The target is the putative PTS IIA-like nitrogen-regulatory protein PtsN from Verrucomicrobiota.

Target sequence: MAGRLSQLLDPARISLQVKNVKRTSALHEVAQLLANHPDVLNFEGFYGELLARDRLDSTSLGHGFAVPHARTDHVQKIVLAVGRSEAGIPFDTGENVRLMFMLGTPKARPGDYLQVLSTLCRVLKDGSTREAFLTAPTPEDFMRIVADAETKLLGPA

Starting minibinder sequence: MSRRERRRRRREEREERKWLLKQLMKPVNEIREDAEGGDEEFIRNLEIAEEFLRREFGPDYLQ

Backbone model:
């Protein structure tokens, strides 16, 4: 069973001021938040598979939100990073992405992959939660918003 | 709650369910189509995907 989003994140994996404005550079910048993560066994492998998945199909949820992700043996547990861009990052679909939740999941854990994506979709469906993410002033406040949204969705931990 | 409010809520719930299913079917199909681990893992992935859909959307998730 997958852990909660708030248990997968910490402030070191959240950037609220992604600097790069081009798609691939921005993906690389956010992925770097995971480069020293203890559960990332091979960062270059993870990043390569993330880019390969990104080329296959859109991970956009609309409203400027995306979930770039990879199922990969290059991570041993679920890893999650967050990147927010005030300027927006143009993706191939013509949509400017303002917030991305970058996810890596082990191939051996298909149930966890589906559960985490379902939770992200349900959290991000709520417009007031999306707005709170876009205006959060610190990674710690971002974490609190994640935890609050999960509690509303899943009940107390 | 008025009858009109209840009808609006049910419509909104159906639209939300449709949107959510659309977002999750691509990931579900990635799992269903993954044959890299051999036959036993492939069958297990199919079971995991089906259980997920039943849990998330109930038995009529294709409607």
């Amino acid at each position: 069973m997958a852990g909660r989003l708030s248990q997968l994140l910490d402030p070191a994996r959240i950037s609220l001021q992604v600097k790069n404005v081009k798609r691939t550079s921005a993906l690389h910048e956010v992925a770097q938040l995971l480069a020293n993560h203890p559960d990332v066994l091979n960062f270059e492998g993870f990043y390569g598979e993330l880019l390969a998945r990104d080329r296959l199909d859109s991970t956009s949820l609309g409203h400027g939100f995306a979930v770039p992700h990879a199922r990969t043996d290059h991570v041993q547990k679920i890893v999650l990073a967050v990147g927010r861009s005030e300027a927006g990052i143009p993706f191939d679909t013509g949509e400017n992405v303002r917030l991305m939740f970058m996810l890596g999941t082990p191939k051996a854990r298909p149930g966890d992959y589906l559960q985490v994506l379902s939770t992200l979709c349900r959290v991000l469906k709520d417009g007031s939660t999306r707005e709170a993410f876009l205006t959060a002033p610190t990674p710690e406040d971002f974490m609190r918003i994640v935890a609050d949204a999960e509690t509303k969705l899943l009940g107390p931990a | 709650m008025s009858r009109r409010e209840r009808r609006r809520r049910r419509r909104e719930e159906r639209e939300e369910r449709k949107w959510l299913l659309k977002q999750l079917m691509k990931p579900v199909n990635e799992i269903r189509e993954d044959a890299e681990g051999g036959d036993e893992e492939f069958i297990r992935n199919l079971e995991i995907a089906e259980e997920f859909l039943r849990r998330e959307f109930g038995p009529d998730y294709l409607q």

Every structure and every effect on binding described here is a computational prediction, not a measurement.

## Variant 1: p.Ala49Val

Ala49, in the binder's second helix, only grazes the target's Leu114. As a result of p.Ala49Val, predicted affinity decreases, and the starting design remains the incumbent.

Valine does pack against Leu114, so the contacts alone do not explain the loss. One possibility is that its branched side chain, less suited to a helix than alanine, fits awkwardly here.

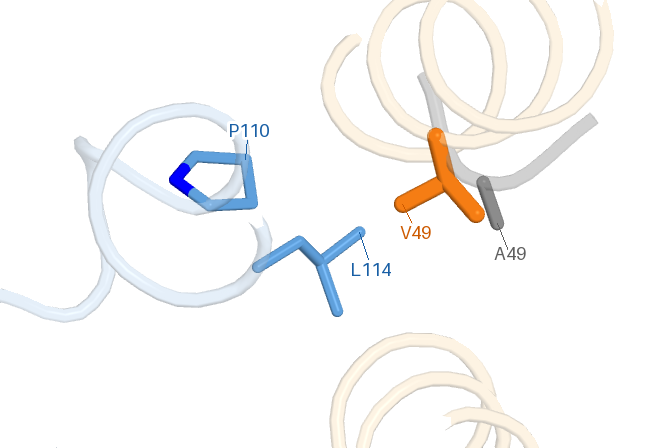
Close-up of p.Ala49Val near the target's Pro110 and Leu114, with the old side chain in gray, the new one in orange and target residues in blue. Here and below, any dashes link polar atoms that lie close in one sampled model; the text counts only contacts that most of the models share.

## Variant 2: p.Phe42Glu

The binder's Phe42, also in the second helix, has no stable contact with the target. The p.Phe42Glu variant is a keeper: it is predicted to bind better and becomes the incumbent.

Glu42 forms a salt bridge with Arg71, on a target strand. Contacts shift elsewhere too: the binder's Leu24 and Pro27 gain packing on the target's Leu114, while the salt bridge from binder Lys26 to target Asp57 is among those lost. The likely benefit is that an idle hydrophobic group gives way to a charge that complements Arg71.

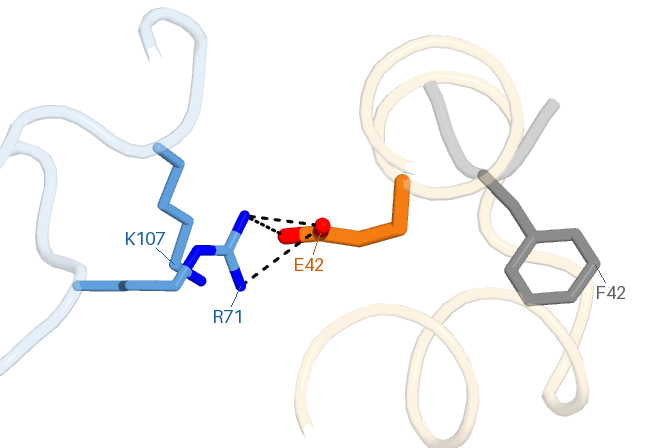
Close-up of p.Phe42Glu with the target's Arg71 and Lys107, the old binder laid onto the new pose.

## Variant 3: p.Glu42Leu

Next, the binder's new Glu42, paired with the target's Arg71, is changed to leucine. With p.Glu42Leu, binding drops sharply, per the model, and Glu42 stays.

Leucine finds no lasting partner, and the binder's Leu24 loses its packing on the target's Leu114. Both hydrophobic residues tested at position 42 fare worse than glutamate, which supports the inference that the charge pair matters.

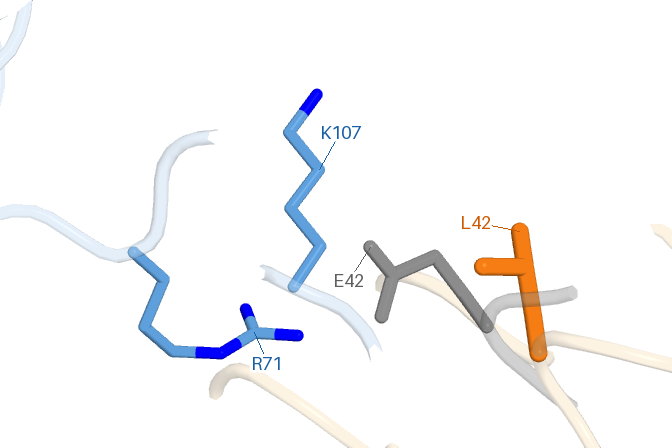
Close-up of p.Glu42Leu with the target's Arg71 and Lys107.

## Variant 4: p.Leu20Ser

Leu20, in the binder's first helix, rests on Cys121 and Arg122 of a target helix. Think of p.Leu20Ser as a neutral mutation for predicted binding; the incumbent stands.

The small serine hardly reaches Cys121, and the salt bridge between binder Glu56 and target Arg122 disappears. That this costs so little suggests that neither the leucine's packing nor that bridge is essential.

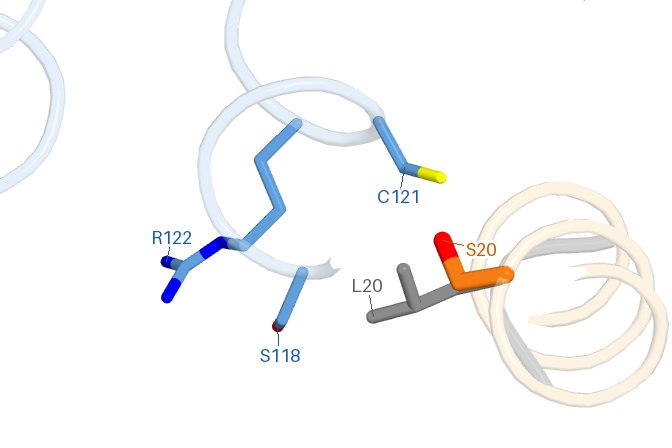
Close-up of p.Leu20Ser with the target's Ser118, Cys121 and Arg122.

## Variant 5: p.Leu20Tyr

The same binder leucine, lying against the target's Cys121 and Arg122, now becomes a large aromatic residue. With p.Leu20Tyr, the modelled complex stays about as stable as before, and Leu20 is retained.

Tyrosine keeps the leucine's partners and adds packing and a hydrogen bond with the target's Ser118, while the binder's Glu56 again loses its bridge to Arg122. With smaller and larger side chains faring alike, position 20 appears permissive.

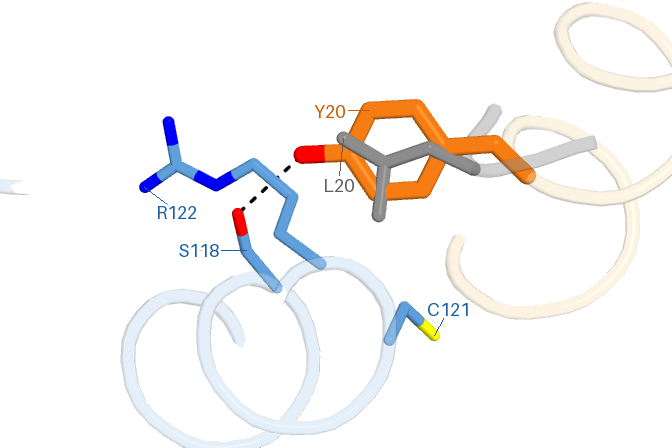
Close-up of p.Leu20Tyr with the target's Ser118, Cys121 and Arg122.

## Variant 6: p.Asn45Val

Asn45, in the binder's second helix, hydrogen-bonds to the backbone of Lys107 in a target loop and packs against the target's Pro110. As a result of p.Asn45Val, computed affinity decreases steeply, and the mutation is discarded.

Valine still meets Pro110, as the binder's Ala49 now does too, but its side chain cannot form a hydrogen bond. The loop backbone probably needs a polar partner, and extra nonpolar contact seems a poor substitute.

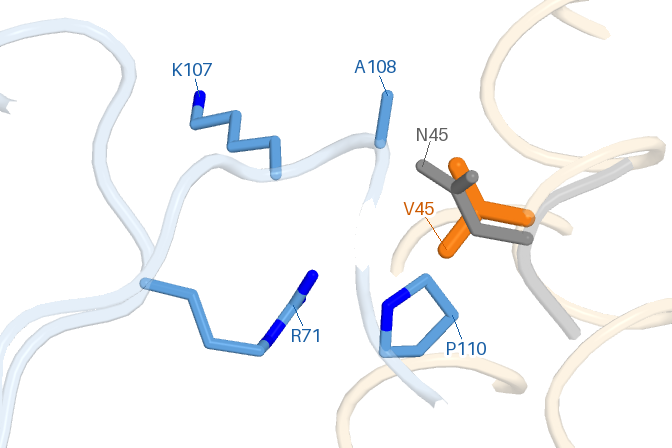
Close-up of p.Asn45Val with the target's Arg71, Lys107, Ala108 and Pro110.

## Variant 7: p.Glu56Leu

Glu56, in the binder's second helix, makes a salt bridge with the target's Arg122. The p.Glu56Leu variant brings no real predicted gain or loss, so the incumbent is unchanged.

Leucine gives up the bridge and merely brushes the target's Ser118. This agrees with the position 20 variants, which also lose the bridge at no clear cost. Salt bridges exposed to water often contribute little, and this may be one of them.

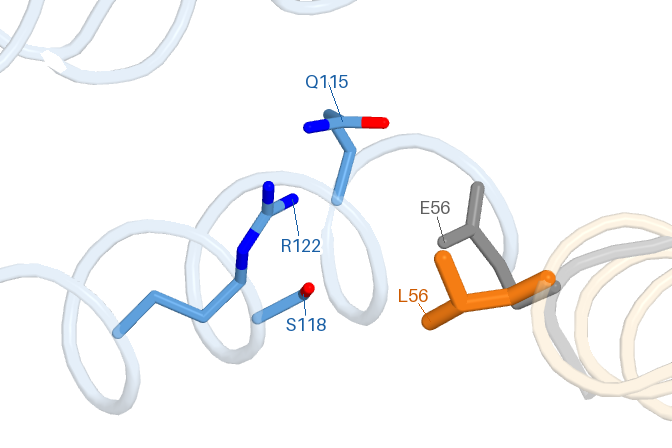
Close-up of p.Glu56Leu with the target's Gln115, Ser118 and Arg122.

## Variant 8: p.Glu16Phe

Glu16, in the binder's first helix, lies against the target's Lys125 without forming a salt bridge. With p.Glu16Phe, binding rises, per the model, and this variant takes over as the incumbent.

The phenyl ring spreads across the target's Cys121, Arg122 and Lys125. Arginine and lysine have long nonpolar stems, so an aromatic ring can pack well on them, which probably explains the gain. The binder's Glu13 also picks up a salt bridge with Lys125, while its Gln23 loses touch with the target's Leu61.

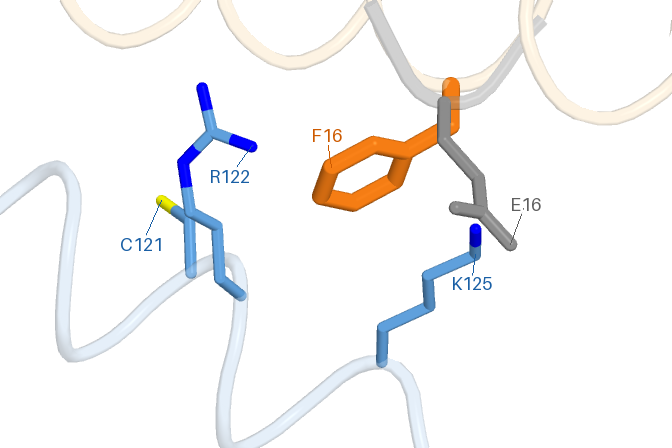
Close-up of p.Glu16Phe with the target's Cys121, Arg122 and Lys125.

## Variant 9: p.Gln23Val

Further along the binder's first helix, Gln23 contacts the target's Cys121. Think of p.Gln23Val as neither an upgrade nor a downgrade to predicted binding; Gln23 is kept.

Valine packs on the target's Leu61 and Leu117 instead. The binder's Lys26 regains its salt bridge with target Asp57 and hydrogen-bonds to the backbone of target Ser58. These additions look favorable, and the contacts do not reveal why they bring no benefit.

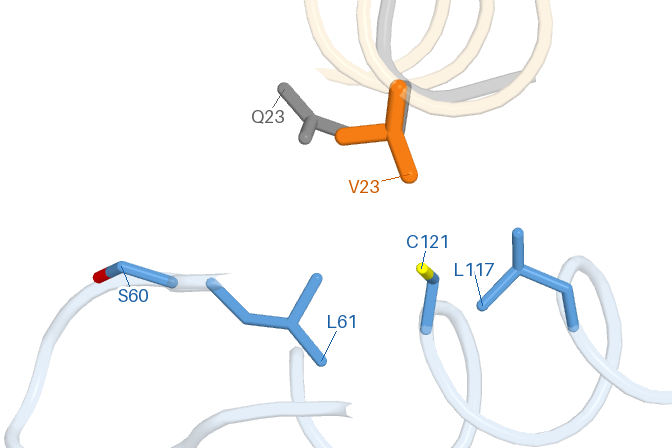
Close-up of p.Gln23Val with the target's Ser60, Leu61, Leu117 and Cys121.

## Variant 10: p.Glu30Asp

The binder's Glu30, in the first helix, packs against the target's Arg53 and forms a salt bridge with it, but also sits near the like charge of target Asp57. After p.Glu30Asp, the complex is predicted to hold much as before, and the incumbent keeps its place.

The shorter aspartate preserves the bridge, loses the packing and no longer lies close to Asp57. These changes may offset each other, or each may simply matter little.

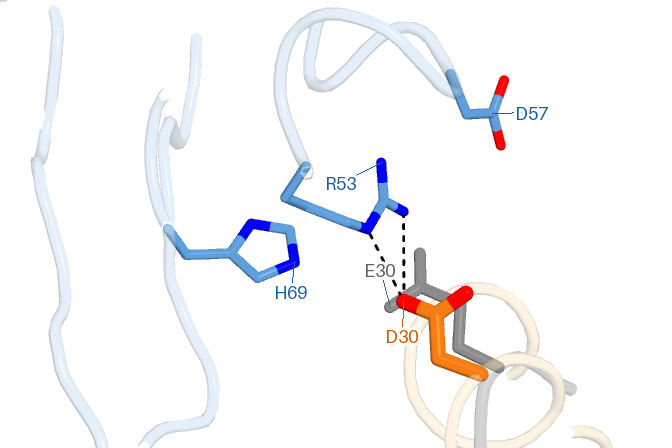
Close-up of p.Glu30Asp with the target's Arg53, Asp57 and His69.

## Variant 11: p.Pro27Tyr

Pro27 sits within the binder's first helix, against the target's Tyr113, Leu114 and Leu117. As a result of p.Pro27Tyr, predicted affinity increases, making this variant the new incumbent.

Tyrosine keeps Tyr113 and Leu114, lets go of Leu117, and reaches the target's Pro110 and its strand residues His69 and Arg71. Nearby, binder Glu30 gains a hydrogen bond to His69, and binder Ala49 packs on Pro110 while Asn45 stops doing so. Binder Gln23 leaves the target's Cys121.

The ring probably helps by filling the space between the target's helix and strands. Removing proline may also regularize the binder's helix, and this variant cannot separate the two effects.

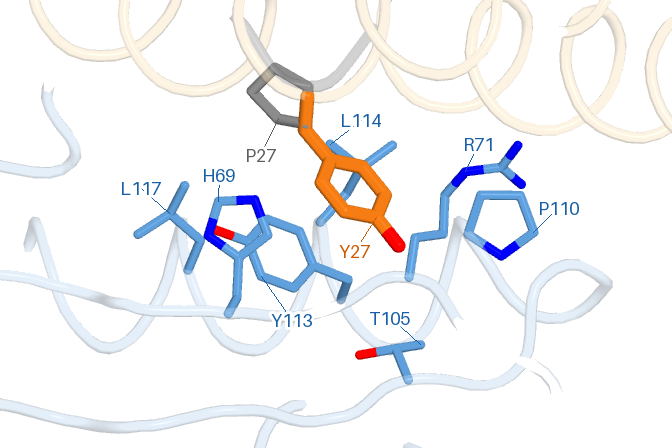
Close-up of p.Pro27Tyr with the target's His69, Arg71, Thr105, Pro110, Tyr113, Leu114 and Leu117.

## Variant 12: p.Leu24Met

Leu24, in the binder's first helix, packs on the target's Leu114, Leu117 and Ser118. The p.Leu24Met variant shows no appreciable gain or loss in computed binding and is not carried forward.

Methionine holds on to Leu114 and Ser118 but not Leu117, and the binder's Val28 loses contact with Leu114. A flexible hydrophobic side chain of similar size apparently covers enough of this patch.

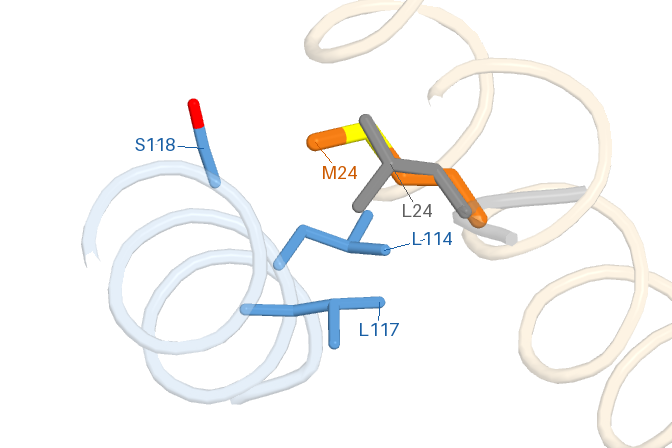
Close-up of p.Leu24Met with the target's Leu114, Leu117 and Ser118.

## Variant 13: p.Glu51Arg

Glu51, in the binder's second helix, makes no persistent contact with the target. With the charge reversed by p.Glu51Arg, binding holds steady, per the model, and the incumbent remains.

Arginine finds no partner either, so the position is probably too far from the target for its charge to matter much. The bridge from binder Glu56 to target Arg122 is lost once more, again without evident cost.

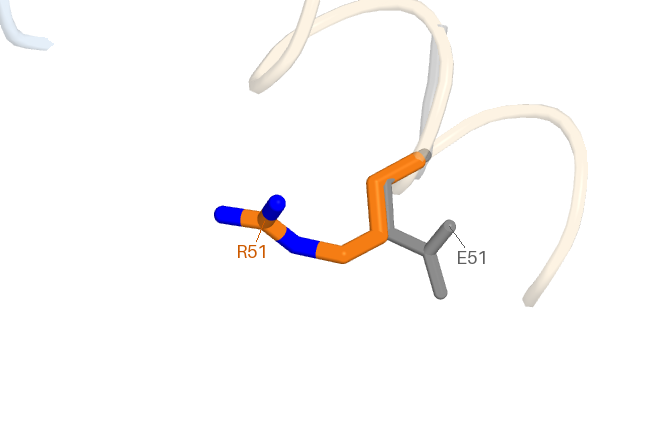
Close-up of p.Glu51Arg, with no target residue near enough to be drawn.

## Variant 14: p.Ile31Phe

Ile31, in the binder's first helix, leans on the target's Arg71 and Pro110. Think of p.Ile31Phe as an even trade for predicted binding; Ile31 stays.

Phenylalanine touches the same residues. Around it, the binder's Asn45 replaces Ala49 against Pro110, and the binder's Asp34 loses its salt bridge with Arg71. Unlike the rings at positions 16 and 27, this one reaches no new target residue, which may be why it adds nothing.

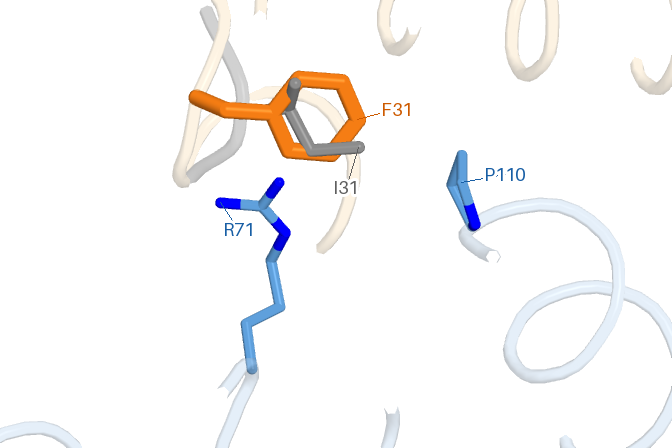
Close-up of p.Ile31Phe with the target's Arg71 and Pro110.

## Variant 15: p.Glu30Thr

In the incumbent, the binder's Glu30 packs on the target's Arg53 and His69, with a salt bridge to the former and a hydrogen bond to the latter. Following p.Glu30Thr, the modelled complex is about as strong as before, and Glu30 is retained.

Threonine loses all these interactions and only skims the target's Arg71. Together with the aspartate variant, this suggests that position 30 contributes little despite its well-matched partners.

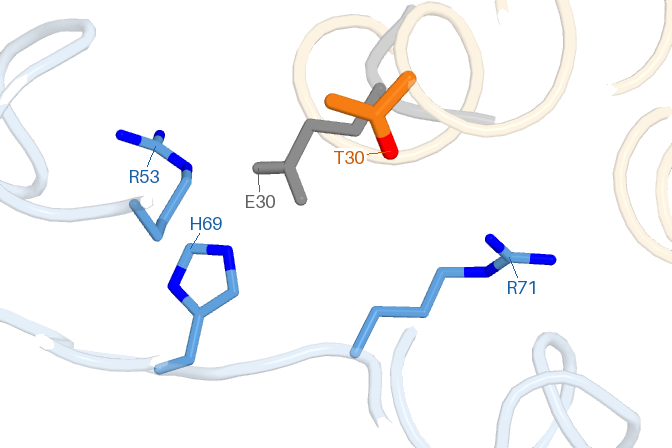
Close-up of p.Glu30Thr with the target's Arg53, His69 and Arg71.

## Variant 16: p.Ile48Met

Ile48, in the binder's second helix, packs against the target's Pro110. With p.Ile48Met in place, predicted affinity holds, and the incumbent is not replaced.

Methionine makes the same contact. Either nonpolar side chain seems adequate to cover the proline ring.

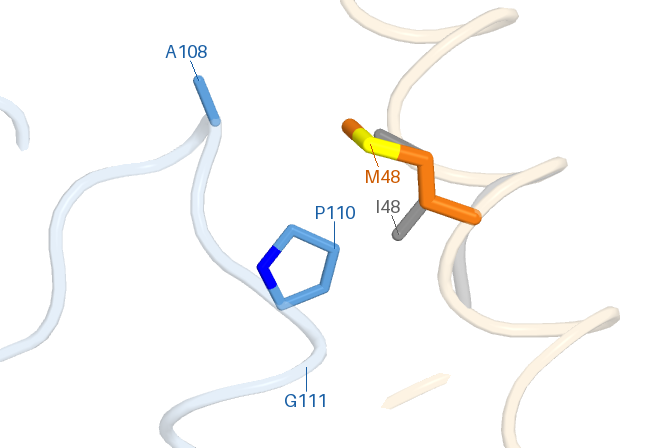
Close-up of p.Ile48Met with the target's Ala108, Pro110 and Gly111.

## The resulting design

The best design overall carries p.Glu16Phe + p.Pro27Tyr + p.Phe42Glu. It is predicted to bind far better than the starting minibinder, and its interface is modelled with confidence.

Final sequence: MSRRERRRRRREEREFRKWLLKQLMKYVNEIREDAEGGDEEEIRNLEIAEEFLRREFGPDYLQ

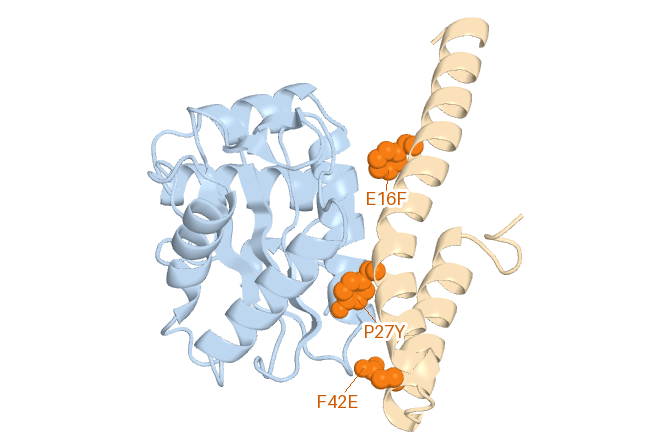
The whole final complex, with the target in pale blue, the binder in pale orange and the side chains that differ from the start as orange spheres.

## What this target wants from a binder

The predictions favor a binder that covers the target's helical surface from Pro110 to Lys125 and anchors itself with polar groups beside it. Aromatic rings are favored where they reach additional surface: binder Phe16 over the target's Cys121, Arg122 and Lys125, and binder Tyr27 between the target's helix and its His69 and Arg71.

The clearest polar preferences are an acidic side chain at binder position 42, facing the target's Arg71, and a hydrogen-bonding one at position 45, facing the backbone of the target's Lys107. Hydrophobic replacements of Glu42 and Asn45 give the largest predicted losses and are best avoided. Position 49 favors alanine over the bulkier valine.

Binder positions 24, 31 and 48 supply nonpolar packing around the target's Leu114 and Pro110, and each accepts the hydrophobic alternative tested. The binder's Trp19, Val28 and Phe52 also pack against the target, but their importance is untested. Positions 20, 23, 30, 51 and 56 tolerate changes in chemistry without predicted gain, so a contact seen in a model is not by itself evidence that a residue strengthens binding.